Client: My target is a Pseudomonadota protein annotated as polyketide cyclase / dehydrase and lipid transport: MTMPLMDRLLPGVVTIKSGSLCNTLARRDLFIGICRSFAAANLETKMKNFDVQSIGFTVSAETAFDYISQPANLPKWTNAFSRADANSANLVTPNGEVSIGLQTVTSREAGSVDWLMTFPDGAVATAYSRITPNGADESIYSFVLMAPPVPLEALEGALEAQKVILATELEKLKGILAA

The starting binder is a nanobody, numbered sequentially along its chain: QVQLQESGGGLVAAGGSLRLSCAASGNTSGIALMGWYRQAPGKERELVASITTTGSTTYADSVKGRFTISRDNAKNTVYLAMASLKPEDTAVYYCAALPVSGIFAGLYPGGEKVYWGQGTQVTVSS

The predicted pose of the binder on its target:
């Protein structure tokens, strides 16, 4: 029904820019359809392999940054770390505890705290987070959730489960900071 | 360690129905995602359906509208209701449980462990 677009109008293969998922050129008709279309279709055929979670803190960005950037604090709020220091950490995994290399990469100006992890097989991965000021006495923490190494058909379910875990960890961190 | 036990398979005529069950035992506090896979002779194992503890589900296109996955969290049991069965559904059906890792541990491929049941045969006669 309708309208394609445009809702509503439209030609054969519809390719439209962003706001352009939408609207017009294809003619005067607009729109949009149609658009939609190569970009939108590609998005619809790909499963998302990332997400971003956030939480508000009742402390300044500076206070949150000081706490989060210290590796020794990771075991206090995360489920995964049983120990962490400037160069290494122990991860708790379904296959047992494993010692990894850990580098905490920060920028106070940007509010970033990232963790570069080096695994026993030599593989590397990075976890990314940002602290943003929200006035003088509050802050916003955001964390990028990267795709887990699971079969593609399980990816959406695995990401959903990880969102639940991260939300719990972030609430724990918030509670620690408020104390 | 988690152990998974499937039941409910068997022989059924085309158009019929079956209900599979998978009970989890052992250290089940770390399992948030469960599902069903199947493997027909000479084929790769493929996802049939999965369900999270909050009830979010995923289905293979070939079974949408015919199969329903559900979960009883109190019993740590997942069910697959199969209706309108076709000969193409003939396979060994495996229960799977994906462990819940924190996002840091989830980035480590060597830490991944999927728990599998032993499988239950479903045979749909034409």
């Amino acid at each position: 029904m309708t309208m394609p677009l445009m809702d509503r109008l439209l030609p054969g293969v519809v390719t439209i820019k962003s706001g352009s998922l939408c609207n017009t050129l294809a003619r005067r008709d607009l729109f949009i359809g149609i658009c939609r279309s190569f970009a939108a279709a590609n998005l619809e055929t790909k499963m998302k392999n990332f997400d971003v979670q956030s939480i508000g803190f009742t402390v300044s960005a500076e206070t949150a940054f000081d706490y989060i950037s210290q590796p020794a604090n990771l075991p206090k709020w995360t489920n995964a770390f049983s120990r962490a220091d400037a160069n290494s950490a122990n991860l708790v995994t379904p296959n047992g505890e494993v010692s990894i290399g850990l580098q905490t990469v920060t920028s106070r100006e940007a509010g970033s705290v990232d963790w570069l992890m080096t695994f026993p097989d030599g593989a590397v991965a990075t976890a990314y987070s940002r602290i943003t000021p929200n006035g003088a006495d509050e802050s916003i923490y955001s964390f990028v959730l990267m795709a887990p190494p699971v079969p593609l058909e399980a990816l959406e379910g695995a990401l959903e489960a990880q969102k639940v875990i991260l939300a719990t960890e972030l609430e724990k961190l918030k509670g620690i900071l408020a104390a | 360690q988690v152990q998974l036990q499937e039941s409910g398979g068997g022989l059924v005529a085309a158009g019929g129905s079956l209900r599979l069950s998978c009970a989890a035992s052992g250290n089940t506090s770390g399992i948030a995602l469960m599902g069903w896979y199947r493997q027909a002779p000479g084929k790769e194992r493929e996802l049939v359906a999965s369900i999270t503890t909050t009830g979010s589900t995923t289905y293979a296109d070939s079974v949408k509208g015919r199969f329903t996955i559900s979960r009883d969290n109190a019993k740590n049991t997942v069910y697959l209701a199969m209706a309108s069965l076709k000969p193409e559904d003939t396979a060994v059906y495996y229960c799977a449980a994906l462990p819940v890792s924190g996002i840091f541990a989830g980035l480590y491929p060597g830490g991944e462990k999927v728990y599998w049941g032993q499988g239950t045969q479903v045979t749909v006669s034409s």

How does it sit?

Consultant: The structures and outcomes here are model predictions, plausible but unverified by experiment. The nanobody engages through CDR3. Its Ile103 rests against target Phe143, Leu145 and Leu166, and its Phe104 nestles among Thr78, Phe81, Trp115, Met117, Ala127 and Phe143. Binder Leu107 and Tyr108 cover strand residues, including Met117 and Phe119. Each trial edits the template, meaning the best design so far.

Client: I'm thinking about Leu107 to Arg. Worth it?

Consultant: Probably not; binding is predicted to fall sharply. Leucine lies against target Met117, Ala125 and Met146, whereas the arginine variant has no reliable pose. That greasy patch presumably accommodates a charge poorly.

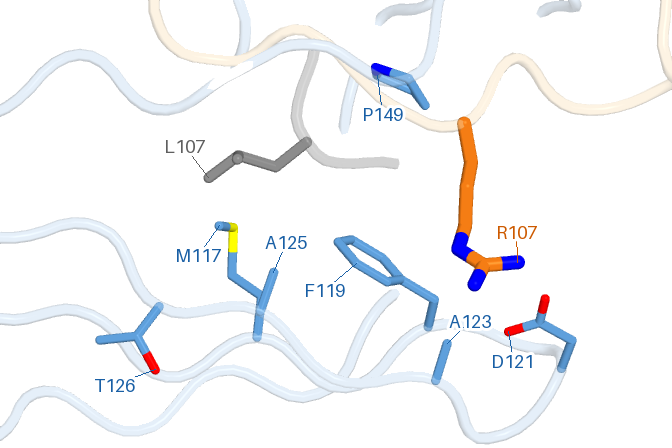
Leu107 to Arg, overlaid on the template's pose near target Met117 and Ala125, with the old side chain gray, the new one orange and target residues blue. Only one of the repeated predictions is pictured each time, with dashes for its possible hydrogen bonds; a bond that most other predictions lack is treated as absent in the text.

Client: Could Gly102 to Asp, Ile103 to Ser and Gly110 to Asp boost binding?

Consultant: No, predicted binding stays about level. Asp102 adds hydrogen bonds to the backbone of target Asn79 and Ala80, but Ser103 gives up Leu145 and Leu166. Both aspartates also approach like charges, target Glu169 and Asp121. Gains and costs may cancel.

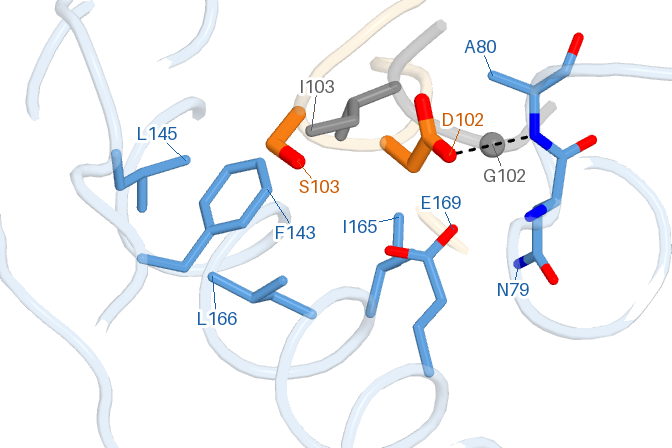
Gly102 to Asp and Ile103 to Ser, with target Asn79, Ala80, Phe143 and Glu169.

Client: Up, down or flat: how does Val100 to Ile affect binding?

Consultant: Up, the model predicts. Valine only grazes target Ile165, while the longer isoleucine meets Ala161, Gln162 and Ile165, apparently filling space along that helix. The pose shifts too, bringing binder Thr52 onto target Ala161 and letting binder Ser101 hydrogen-bond to the backbone of target Val92. This becomes the template.

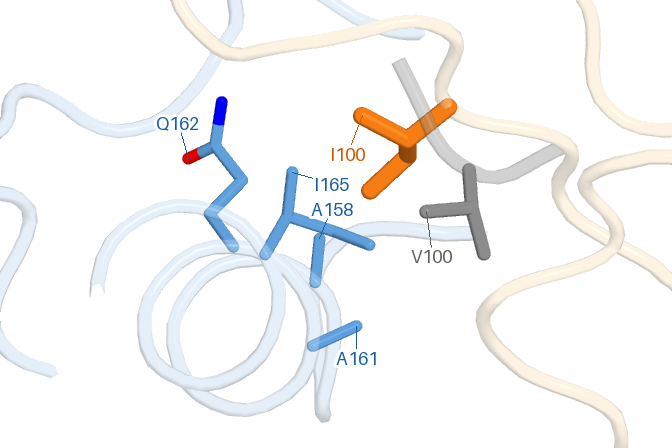
Val100 to Ile, with target Ala161, Gln162 and Ile165.

Client: Would Asn27 to Glu with Tyr108 to Leu give the target a stronger partner?

Consultant: No, a weaker one is expected. CDR1 position 27 just brushes target Pro94 either way. Tyr108 spans target Val98, Phe119 and Pro120, but leucine retains only Phe119. Losing the broad ring seems the likelier cause, though the edits come together.

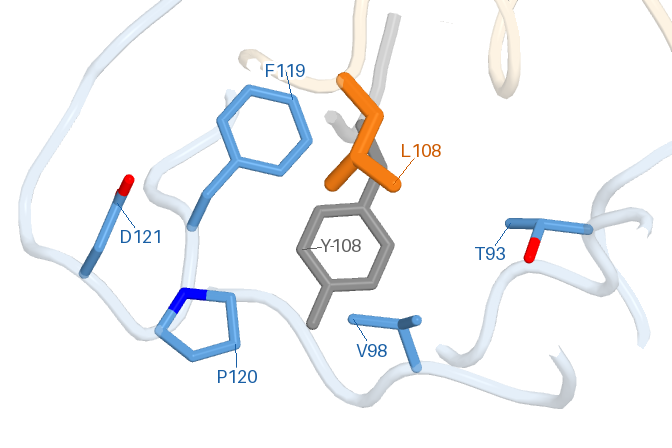
Tyr108 to Leu, with target Val98, Phe119 and Pro120.

Client: Give me a call on Ile103 to Val with Gly111 to Met: keep, cut or indifferent?

Consultant: Cut; predicted binding worsens. Met111 reaches target Thr93 and Val98, but position 103 loses Gln162, Ile165 and Glu169, including its backbone hydrogen bond to Glu169. Either edit could be responsible.

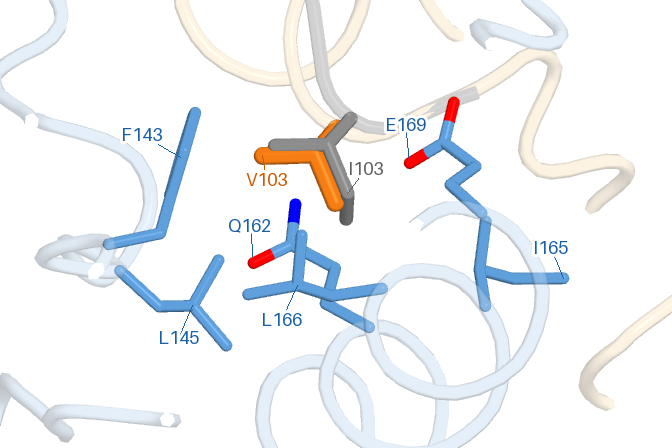
Ile103 to Val, with target Phe143, Ile165, Leu166 and Glu169.

Client: Is Leu107 to Tyr with Tyr108 to Trp an upgrade?

Consultant: More of a sidegrade, by prediction. Tyr107 keeps target Met117 and Ala127, covers more strand and hydrogen-bonds to the Val144 backbone. Trp108 adds a hydrogen bond to target Asp121. Bigger rings appear to fit, but the extra contacts don't explain the flat result. The template stays.

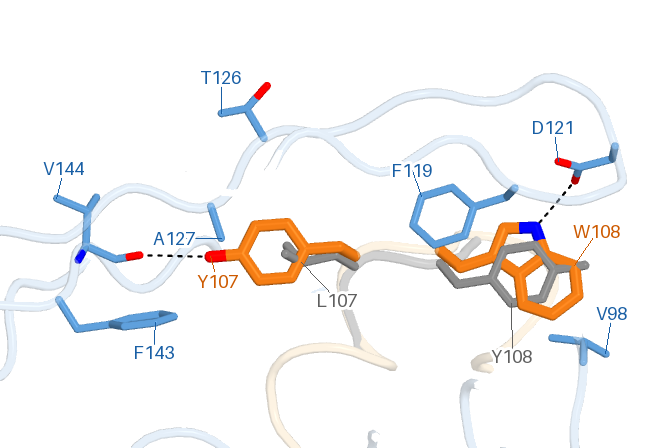
Leu107 to Tyr and Tyr108 to Trp, with target Phe119, Asp121, Ala127 and Val144.

Client: What about Gly106 to Tyr? Worth it?

Consultant: Probably not; a drop in binding is predicted. The ring settles on target Ala147, Pro148, Pro149 and Gln162, which glycine hardly reaches, but binder Ile100 loses target Ala161 and Gln162. Bulk here may push the neighbouring contacts apart.

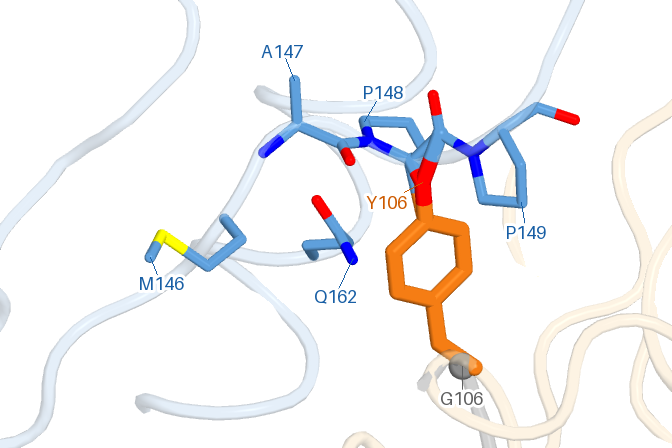
Gly106 to Tyr, with target Pro148, Pro149 and Gln162.

Client: Could Leu98 to Phe with Leu107 to Ile strengthen binding?

Consultant: No, the pair is predicted to reduce binding greatly. In the template, Leu98 touches target Ala158, and Leu107 touches Met117 and Ala127. The variant finds no convincing placement. Both edits stay hydrophobic, so shape may be the trouble, but neither can be singled out.

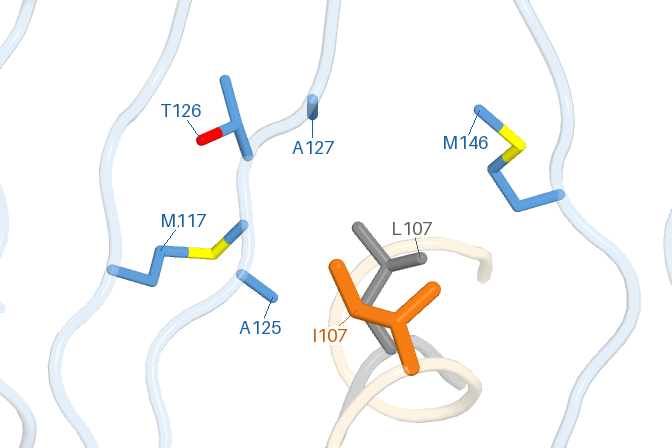
Leu107 to Ile, with target Met117, Ala125 and Ala127.

Client: Up, down or flat for Ser50 to Ala, Leu98 to Asn and Tyr108 to Phe?

Consultant: Far down, in the prediction. Ser50 in CDR2 only skims target Gly157. Asn98 replaces a hydrophobic contact to target Ala158 with a polar group, and Phe108 drops a hydroxyl. With no dependable pose, the contacts can't assign blame.

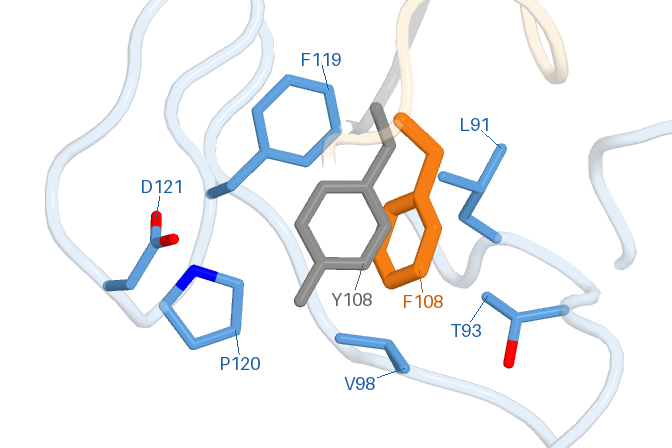
Tyr108 to Phe, with target Val98, Phe119 and Pro120.

Client: Do Thr52 to Ile, Pro99 to Val and Ile103 to Val make a stronger partner?

Consultant: Yes, a stronger one is predicted. Ile52 keeps target Glu160 and Ala161, and Val99 keeps Pro94. This time Val103 retains Ile165 and the Glu169 hydrogen bond, while binder Glu112 and Lys113 gain contacts with target Asn95 and Pro94. Replacing proline may let the loop settle differently, though no edit is isolated. All three enter the template.

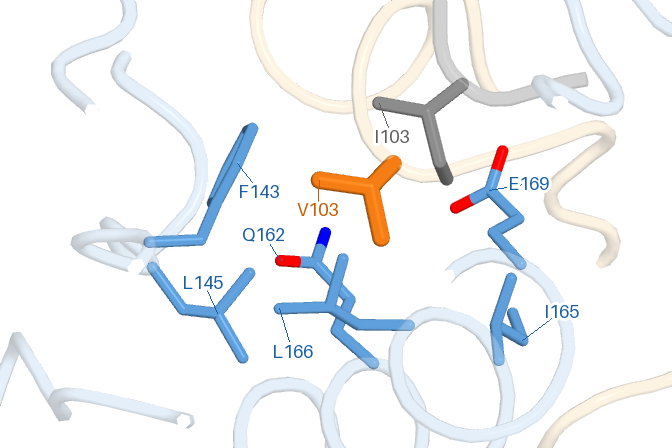
Ile103 to Val, with target Phe143, Leu145, Ile165 and Glu169.

Client: Keep, cut or indifferent on Ala96 to Leu, Gly102 to Arg and Leu107 to Asn?

Consultant: Cut; modelled binding worsens drastically. Position 96 makes no lasting target contact either way, and Arg102 leans on target Ala80. Asn107 leaves target Met117 and Ala127, and the pose shifts, pulling binder Ile52 off the helix. This is consistent with position 107 needing a hydrophobic surface, though the other edits may contribute.

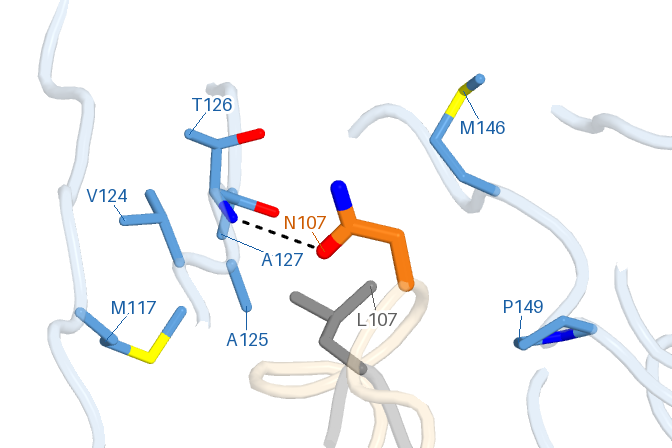
Leu107 to Asn, with target Met117, Ala125 and Ala127.

Client: Is Leu98 to Phe with Gly106 to Met and Tyr108 to His an upgrade?

Consultant: No, a predicted downgrade. Phe98 trades target Leu155 and Ala158 for Ala154. His108 hydrogen-bonds to target Asp121 but loses Val98 and Pro120. Met106 meets target Gln162 while binder Ile100 loses it, echoing the tyrosine at 106. The blame may be shared.

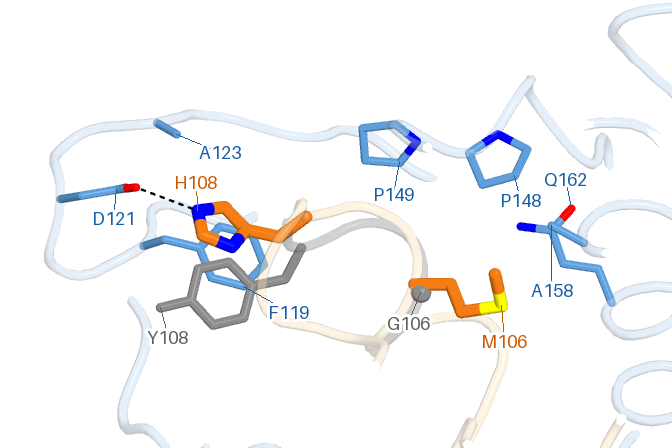
Tyr108 to His and Gly106 to Met, with target Phe119, Asp121, Pro148 and Gln162.

Client: I'm considering Glu112 to Leu. Worth it?

Consultant: Probably, yes. A gain in binding is predicted. The backbone hydrogen bond to target Asn95 survives, and leucine adds contact with Val150, a nonpolar partner that presumably suits it better than it suits glutamate. Binder Tyr108 also trades target Val98 and Pro120 for Asp121 and Ala123. The template takes this edit.

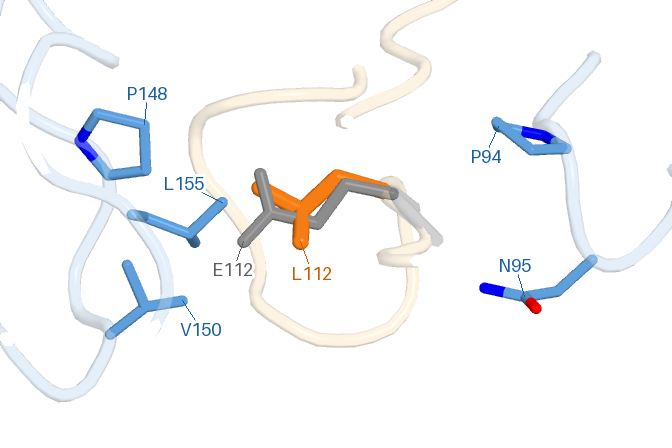
Glu112 to Leu, with target Asn95 and Val150.

Client: Could Gly106 to Tyr, Tyr108 to Glu and Gly111 to Ala boost binding?

Consultant: No, they are expected to weaken it severely. Tyr106 touches target Met146, Pro148 and Gln162, and Ala111 touches Thr93. Glu108 keeps only Phe119, losing the hydrogen bond to Asp121, which might now repel it. Binder Val103 also loses target Glu169. Tyr106 is unfavorable alone, so glutamate needn't account for the whole fall.

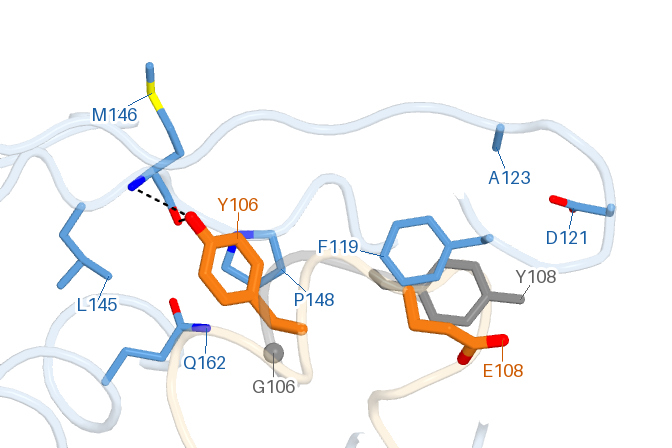
Tyr108 to Glu and Gly106 to Tyr, with target Phe119, Asp121, Pro148 and Gln162.

Client: Up, down or flat for Ser101 to His with Tyr108 to Phe?

Consultant: Up, as modelled. His101 exchanges a hydrogen bond to the target Val92 backbone for contact with Thr93 and Pro94. Phe108 gives up Asp121 and lies across target Leu91, Met117, Phe119, Ala123, Val124 and Ala125. The binder's backbone bonds to Asn95 disappear, so broader nonpolar burial plausibly outweighs the lost hydrogen bonds, though credit can't be divided. Both edits carry forward, so the earlier failure involving Phe108 may reflect its companions or its template.

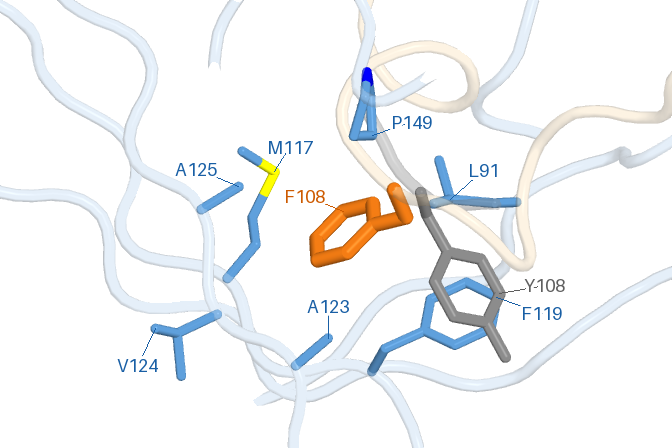
Tyr108 to Phe, with target Leu91, Met117, Phe119 and Ala125.

Client: Which design comes out best?

Consultant: That last one, predicted to bind far better than the start, with a confidently modelled interface. It carries Ile52, Val99, Ile100, His101, Val103, Phe108 and Leu112: QVQLQESGGGLVAAGGSLRLSCAASGNTSGIALMGWYRQAPGKERELVASIITTGSTTYADSVKGRFTISRDNAKNTVYLAMASLKPEDTAVYYCAALVIHGVFAGLFPGGLKVYWGQGTQVTVSS

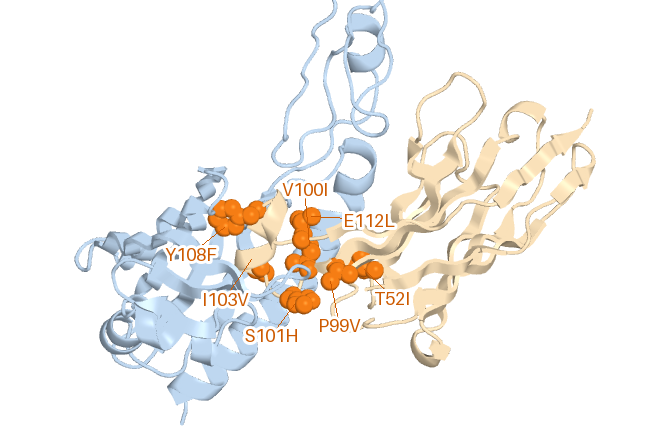
The final complex, with the target pale blue, the binder pale orange and side chains that differ from the start as orange spheres.

Client: So what does this target want?

Consultant: The predictions favor a largely hydrophobic CDR3. Binder Phe104, never edited, stays in the pocket around target Phe81, Trp115 and Phe143, with valine or isoleucine beside it at 103. Position 107 suits leucine, perhaps tyrosine, and 108 a large aromatic ring against target Phe119. The clearest single gains are Ile100 against the target's Ile165 helix and Leu112 against its Val150. In the best design, binder Val99 and His101 flank target Pro94, while Ile52 and Leu98 rest on the helix.

The predictions disfavor arginine at 107 and bulk in place of Gly106. Less certainly, because the edits come in groups, they also argue against asparagine or isoleucine at 107, smaller or charged residues at 108, and replacing Leu98. Extra contacts or hydrogen bonds alone don't ensure better predicted binding.